# Fitting a minibinder to an AhpC/TSA domain protein

The surface this binder covers is made mostly of loops, with a hydrophobic helical patch and a few basic side chains. It belongs to an alkyl hydroperoxide reductase subunit C/thiol specific antioxidant (AhpC/TSA) domain-containing protein from Cyclobacteriaceae.

Target sequence: MKKLATASLLFLCVILTCAAQNLNELSATDAVTGSPKSLGSMVNGKGIVLVFHSLNCPFTKMYEGRLKAMKSTFQNQGFAFALVNPEVGNAEADQLPLRTFIDQTGLKMAYLIDAGQAWTKAFNITKIPEVIVLVKGENGLEIQYRGAIDNNPQAESAVSEKYLERALNQILRGETTTPGQVRAVGCNVRTY

Starting 63-residue binder: DEEYDEIEIKIMEELYKEQKAKGMKKKDIIKFFEGFLGEPLDENVSEENLLEYLKEQYKKSKQ

Backbone model:
């Protein structure tokens, strides 16, 4: 009777431990370096901004300049930035266009290949671009903001709500993000 | 939800006009919007009906 109760308790602890570590262990090849990266290994400071992205979506092109500026502003304040592509595979022929994109745009960030869509499914991503802002919390990585970058993809000069910038500044001040989520406008993500 | 749907439809219309102004062929416009909608599209739709077809496909994708 003691051995059965001990085995059941250990089984429950193992299950709980695995669930708590799931986001840290998300892994993908970085097309820029050709090396695998885990989500947890990229969070060395305050947090990380994940931008779900593809080369064929016109909305991601609209935001290129704003993302470059956002990275420049916040990278020295402890936020890593990474692109995540749910629409390509891990072959070298799939990696080359992504590497070329980084070189040509000068975004200078990781470009992760979510070939099996494990990241897409874990974050329930439905739009491109959609951002996920993660910080280290008591129980692992925590989403502090998700959704739209701002309220006007087509015209930066007409933006009246800078959702991502606001969230990052609120996190730096130790404040609750408000809003914590805004529905993204973008291309649909095809899940498989 | 309705407000975001209207924004995406308006952007779709503006993108459609942009691609046509660039002289993009019907087949290539359809491939462009396959990226936007995240699904394959019917290549046999007439050019006259293409914009309305794209709007219909958007509305279907919303469930």
């Amino acid at each position: 009777m003691k051995k059965l109760a001990t085995a059941s308790l250990l089984f429950l602890c193992v299950i709980l431990t695995c669930a708590a570590q799931n986001l840290n262990e998300l892994s993908a090849t970085d097309a820029v370096t050709g090396s695998p990266k885990s989500l947890g290994s990229m969070v060395n400071g305050k947090g990380i901004v994940l931008v779900f992205h593809s080369l064929n979506c016109p909305f991601t092109k609209m935001y290129e300049g704003r993302l470059k500026a956002m990275k420049s502003t916040f990278q020295n304040q402890g936020f890593a930035f990474a692109l995540v592509n749910p629409e390509v595979g891990n072959a070298e022929a799939d990696q080359l266009p992504l590497r070329t994109f980084i070189d040509q745009t000068g975004l200078k960030m990781a470009y992760l290949i979510d070939a099996g869509q494990a990241w897409t499914k874990a974050f329930n991503i439905t739009k491109i671009p959609e951002v996920i802002v993660l910080v280290k919390g008591e129980n692992g990585l925590e989403i502090q903001y998700r959704g739209a970058i701002d309220n006007n993809p087509q015209a930066e000069s007409a933006v009246s709500e800078k959702y991502l910038e606001r969230a990052l500044n609120q996190i730096l001040r130790g404040e609750t993000t408000t809003p914590g989520q805004v529905r993204a406008v973008g291309c649909n993500v095809r899940t498989y | 939800d309705e407000e975001y749907d209207e924004i995406e439809i308006k952007i779709m219309e503006e993108l459609y006009k942009e691609q046509k102004a660039k002289g993009m062929k019907k087949k290539d416009i359809i491939k462009f919007f396959e990226g936007f909608l995240g699904e394959p599209l019917d290549e046999n739709v007439s050019e006259e009906n293409l914009l309305e077809y794209l709007k219909e496909q958007y509305k279907k994708s919303k469930q």

Structures and outcomes alike are computed predictions, unconfirmed by experiment. Each design is built on and compared with the working design, the best so far. Residues are the binder's unless marked as the target's.

## The end of helix 2 and the far end of helix 1

What does p.Phe36Arg + p.Gly38Gln do to the starting design? The result scores far below it, and the binder can no longer be placed reliably. Phe36 ordinarily rests against target Phe59 and makes a backbone hydrogen bond with target Asn188, while loop residue Gly38 grazes the surface. A charge may suit the hydrophobic patch poorly, or the loop may need glycine's flexibility.

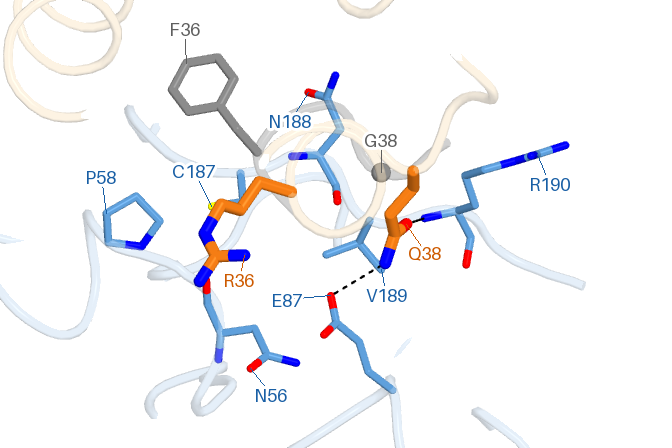
Edits p.Phe36Arg + p.Gly38Gln near target Pro58, Cys187 and Asn188, with old side chains gray, new ones orange and target residues blue. Each close-up shows one of several predicted models, with close polar atoms joined by dashes; the text goes by what most predictions agree on, which may be fewer bonds.

Does shortening an acid in helix 1, p.Glu14Asp, matter? It scores level with the working design and is not kept. Aspartate preserves the hydrogen bond to target Gln154, suggesting that either length serves, although Asp1 loses its salt bridge to target Arg183.

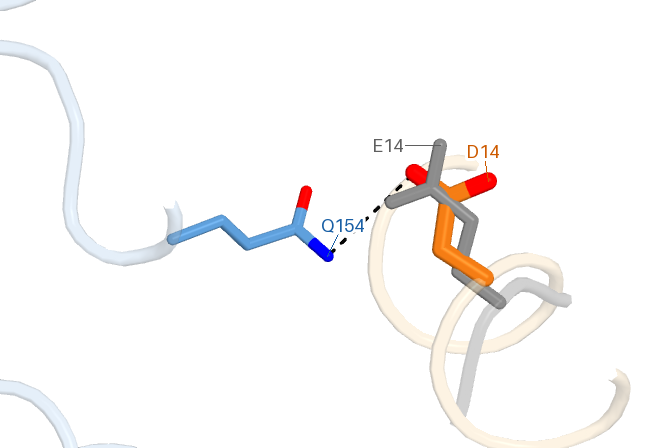
Edit p.Glu14Asp beside target Gln154.

What about p.Gln19Lys, further along that helix? This scores above the working design and replaces it. Neither side chain touches the target consistently. The salt bridge to target Arg183 passes from Asp1 to Glu8, so the benefit may be indirect.

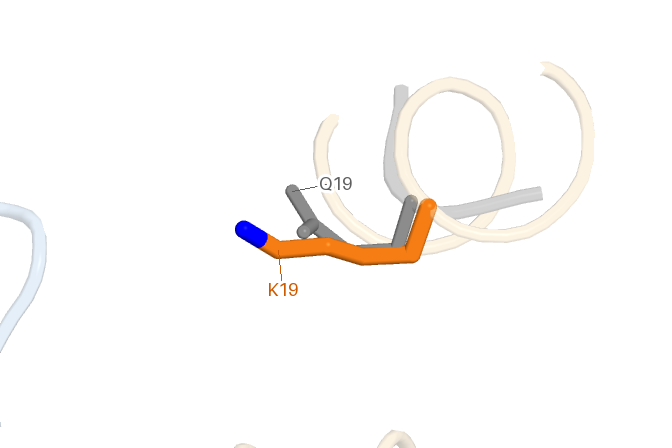
Edit p.Gln19Lys, with no target residue near enough to draw.

## Helix 2 and its surroundings

How do neighboring tyrosines, p.Phe36Tyr + p.Leu37Tyr, fare? They score far below the working design, leaving the binding arrangement uncertain. Both original residues hydrogen-bond to target Asn188 through their backbones. An added hydroxyl near target Phe59 or extra bulk at position 37 could dislodge this segment.

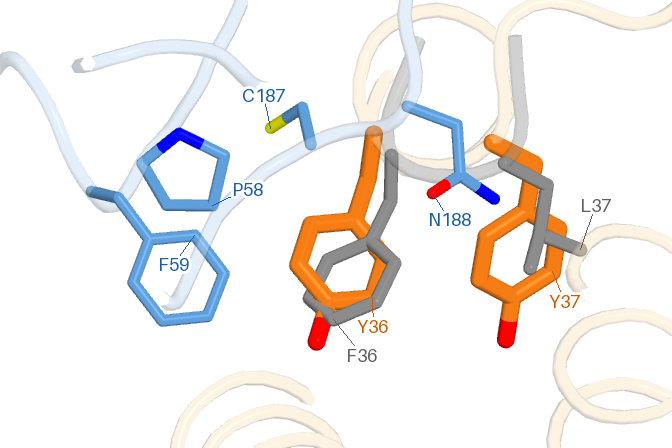
Edits p.Phe36Tyr + p.Leu37Tyr with target Pro58, Phe59, Cys187 and Asn188.

What follows from p.Asp5Tyr + p.Gly35Ser? The design scores about the same, and neither edit is retained. Position 5 trades its salt bridge with target Arg183 for a glancing contact, while Ser35 reaches target Asn56. Elsewhere, Glu8 loses its hydrogen bond to target Gly186, and Tyr58 gains bonds to target Lys127 and Gly186. Gains and losses may cancel.

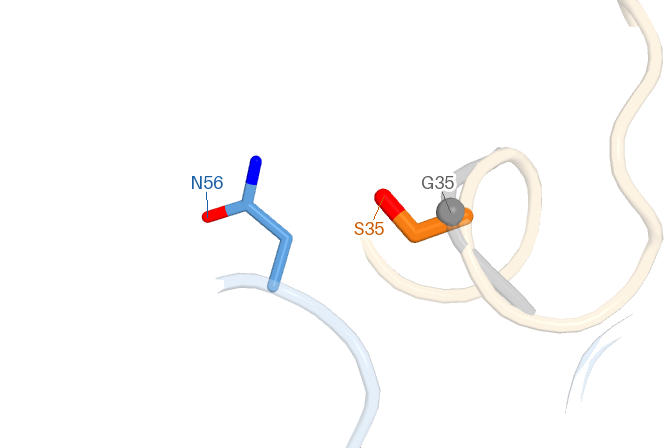
Edit p.Gly35Ser beside target Asn56.

And if methionine accompanies the tyrosine, in p.Phe36Met + p.Leu37Tyr? The pair scores far below the working design. Met36 lies against target Phe59 and Cys187, and the backbone bonds to target Asn188 survive, though Ile7 leaves target Val185. These modest changes do not explain so large a drop.

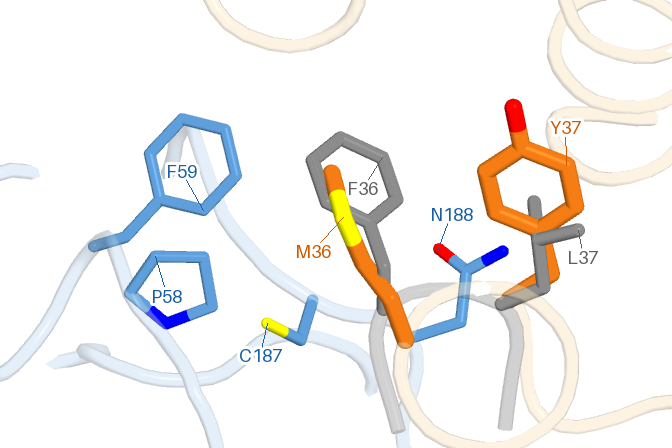
Edits p.Phe36Met + p.Leu37Tyr with target Pro58, Phe59, Cys187 and Asn188.

## The face of helix 1

What happens with the more polar side chains of p.Tyr4Arg + p.Leu15His? They score on a par with the working design, which stays. Arg4 keeps tyrosine's contacts with target Arg183 and Val185 and adds a hydrogen bond to the former's backbone. His15 retains leucine's contact with target Pro58 but loses target Met62, which Ile11 picks up, perhaps compensating.

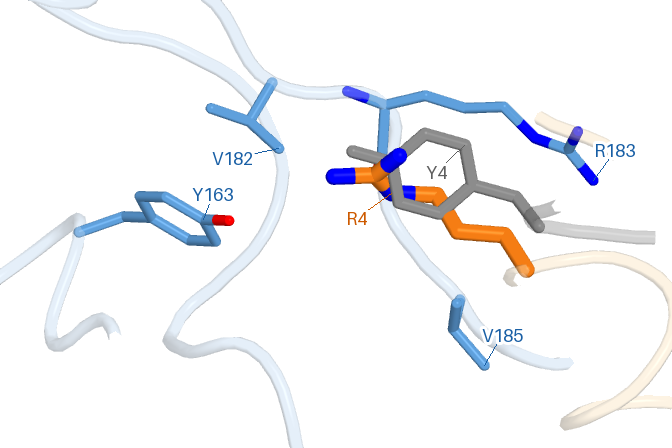
Edit p.Tyr4Arg among target Tyr163, Val182, Arg183 and Val185.

Where does p.Lys10Leu + p.Gly38Gln land? It scores far below the working design, with no dependable placement on the target. Lys10 only brushes target Gln154, as Gly38 does target Asn188 and Arg190. Both designs containing Gln38 fare this way, which casts suspicion on losing the glycine without isolating it.

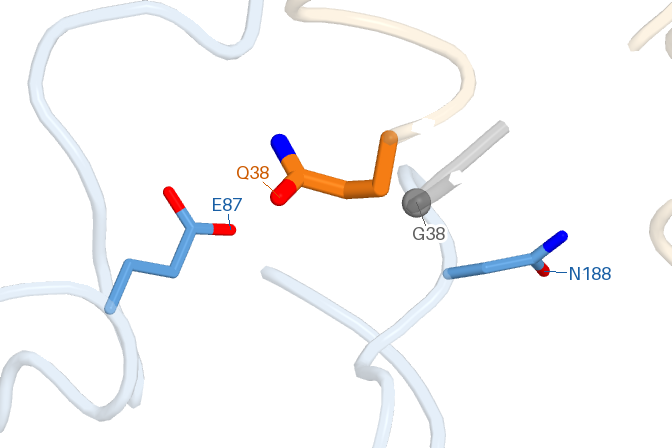
Edit p.Gly38Gln near target Glu87 and Asn188.

How does p.Glu8Gln + p.Gly35Tyr compare? This combination scores below the working design. Gln8 still contacts target Val185 and bonds to the backbone of target Gly186, but a neutral amide cannot keep the salt bridges to target Lys127 and Arg183. Asp5 loses its bridge too. Tyr35 adds hydrogen bonds to target Ser54 and Glu87, so lost charge pairing plausibly outweighs the new contacts.

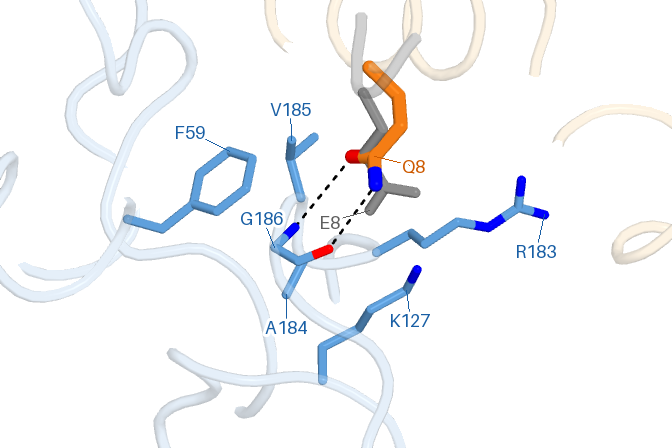
Edit p.Glu8Gln with target Lys127, Arg183, Val185 and Gly186.

## Helix 3 and the interface rim

What comes of the conservative pair p.Ile9Leu + p.Ser61Thr? It scores above the working design, and both edits carry forward. Position 9 has no lasting target contact either way, and Thr61 loses serine's hydrogen bond to target Asn188. However, Ile7 now meets target Pro153 and Phe36 meets target Pro58, hinting at better hydrophobic seating. Neither edit can be credited alone.

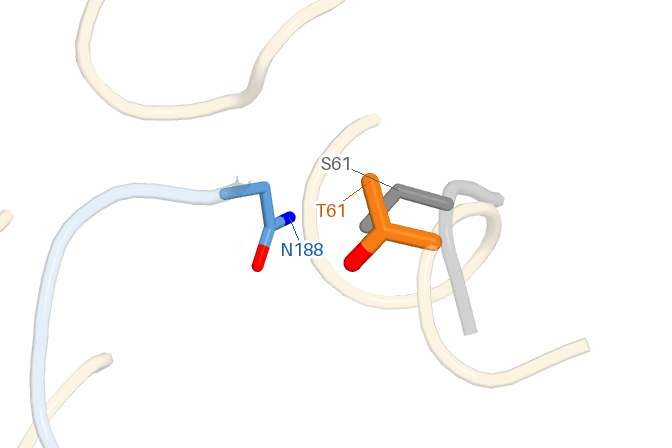
Edit p.Ser61Thr beside target Asn188.

Does removing a hydroxyl from helix 3, p.Tyr58Phe, make a difference? The score hardly moves, and tyrosine stays. Its faint contact with target Arg183 disappears, as does that between Ile7 and target Pro153. Neither appears essential.

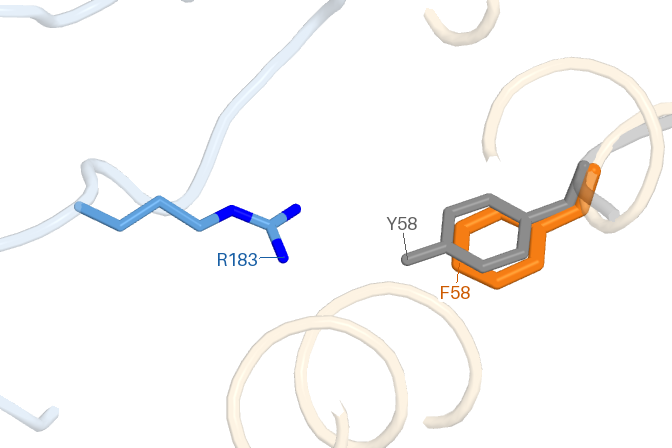
Edit p.Tyr58Phe near target Arg183.

What does a longer side chain do in p.Gly35Gln? This design scores alongside the working design and is not adopted. Where glycine skims target Cys187 and Asn188, glutamine reaches target Asn56 and Cys57 and hydrogen-bonds to target Glu87. The cost of ordering and desolvating a flexible polar group may offset these contacts.

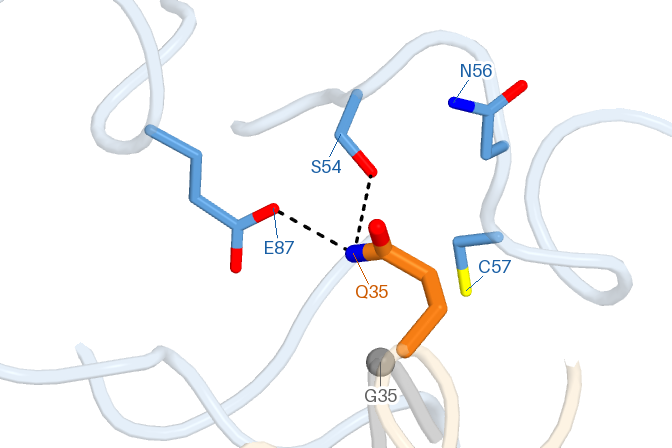
Edit p.Gly35Gln with target Ser54, Asn56, Cys57 and Glu87.

## The basic loop and the hydrophobic patch

What is the effect of p.Tyr4Lys + p.Lys25Ser? Together they score above the working design and become part of it. Lys4 keeps contact with target Arg183 and Val185, presumably through its hydrocarbon stem, but gives up target Val182. Position 25 makes no stable contact before or after, while Thr61 gains a hydrogen bond to target Asn188. That bond may help, but the edit responsible is unclear.

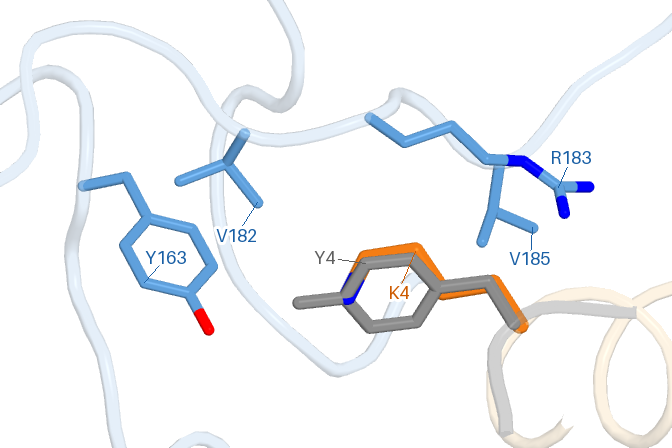
Edit p.Tyr4Lys among target Tyr163, Val182, Arg183 and Val185.

How does a larger ring, p.Phe36Trp, perform? Tryptophan scores below phenylalanine. It preserves the contacts with target Pro58 and Phe59 and the backbone bond to target Asn188, and also reaches target Cys187. No lost contact explains the decline; the bulkier ring may simply fit less well.

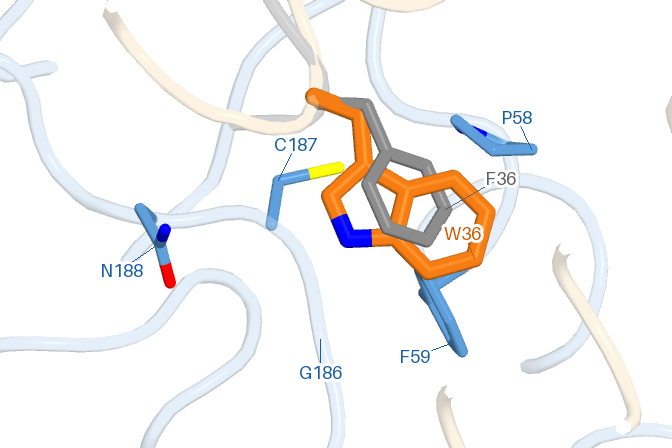
Edit p.Phe36Trp with target Pro58, Phe59, Cys187 and Asn188.

What if an acid is trimmed by p.Asp5Ala? The design scores below the working design. Alanine cannot form the salt bridge to target Arg183, and Asp1 and Glu8 lose their links to that arginine as well. Asp5 may therefore hold it in place for its neighbors, a job that other contacts might have covered in the Tyr5 design.

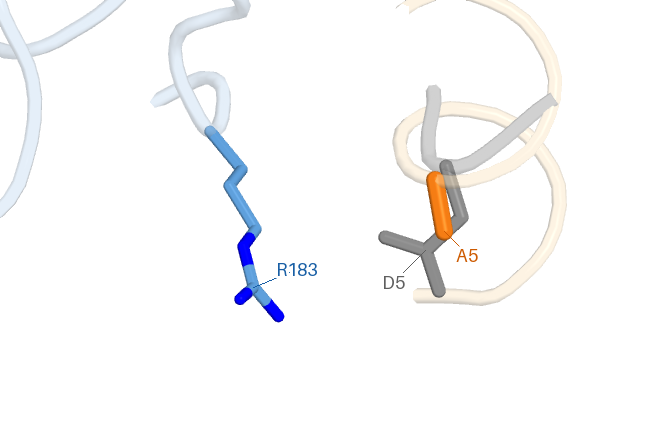
Edit p.Asp5Ala beside target Arg183.

How does the interface respond to p.Glu8Ile + p.Ile11Tyr? It scores far below the working design, and no trustworthy complex emerges. Isoleucine cannot reproduce Glu8's salt bridges or its hydrogen bond to target Gly186. Tyrosine may also crowd the space Ile11 fills against target Phe59 and Gln154. Either edit could be responsible.

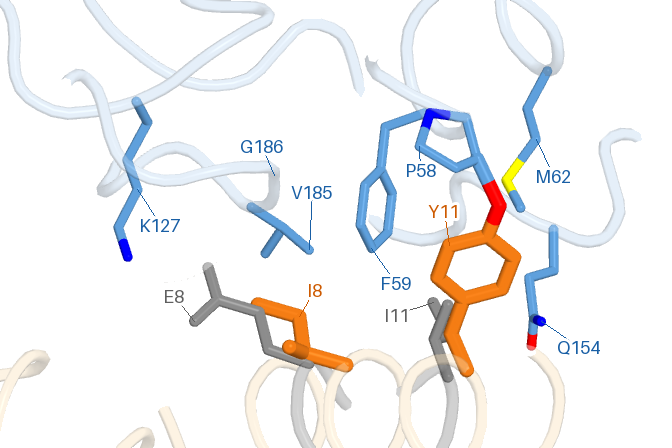
Edits p.Glu8Ile + p.Ile11Tyr with target Phe59, Lys127, Gln154, Val185 and Gly186.

What about a branched hydrophobic residue, p.Asp5Ile? This scores far below the working design. The salt bridge to target Arg183 dwindles to a slight touch, again suggesting that the charge matters. The contacts do not explain why isoleucine costs more than alanine, though its weaker preference for helices might contribute.

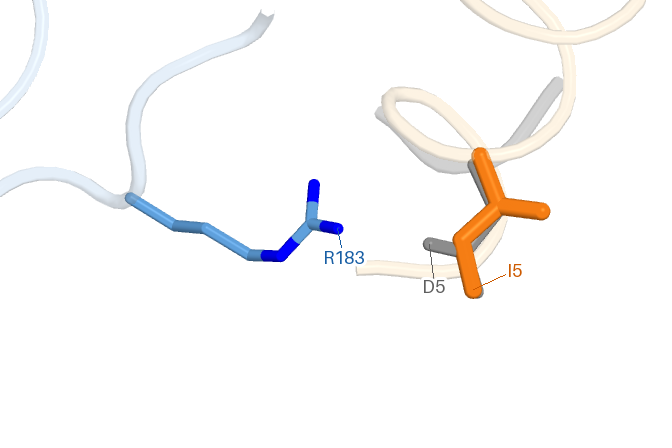
Edit p.Asp5Ile beside target Arg183.

What results from p.Phe36His + p.Lys62Met? The pair scores far below the working design. His36 still meets target Pro58 and Phe59 and adds target Cys187, but positions 36 and 37 lose their backbone bonds to target Asn188. Replacing Lys62 removes a positive charge near target Lys127 and Arg183, which should ease repulsion. The polar histidine is thus the likelier cause, though it is not tested alone.

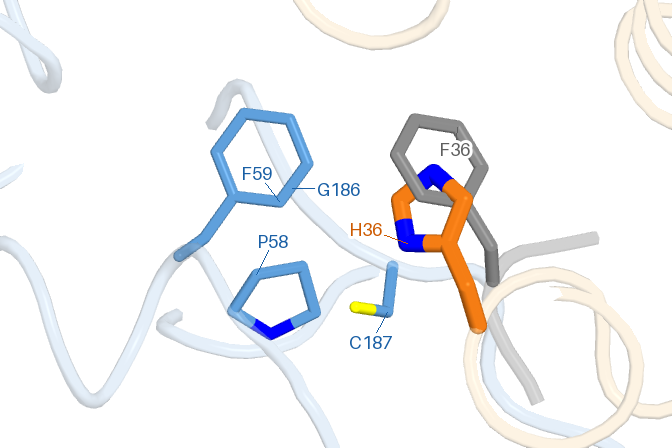
Edit p.Phe36His with target Pro58, Phe59, Gly186 and Cys187.

## The whole interface

The best design carries p.Tyr4Lys + p.Ile9Leu + p.Gln19Lys + p.Lys25Ser + p.Ser61Thr. It scores far above the start, and its interface is predicted with confidence.

Final sequence: DEEKDEIELKIMEELYKEKKAKGMSKKDIIKFFEGFLGEPLDENVSEENLLEYLKEQYKKTKQ

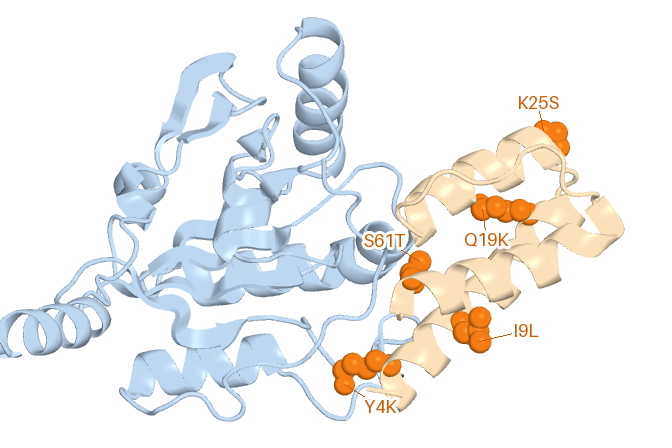
The final complex, with the target pale blue, the binder pale orange and side chains that differ from the start as orange spheres.

The predictions favor acids at binder positions 5 and 8, facing target Arg183 and, for Glu8, target Lys127. They also favor phenylalanine at position 36 against target Pro58 and Phe59, with the backbone at 36 and 37 bonded to target Asn188. Hydrophobic Ile7, Ile11, Leu15 and Phe32 complete the modelled core, though none is tested alone. Position 14 accepts either acid, and position 4 accommodates tyrosine or a long basic side chain.

Extra contacts from position 35 bring no evident gain. The predictions argue against replacing Phe36 or neutralizing the acids at 5 and 8. On the evidence of paired edits only, they also discourage tyrosine at 11 or 37 and glutamine in place of Gly38.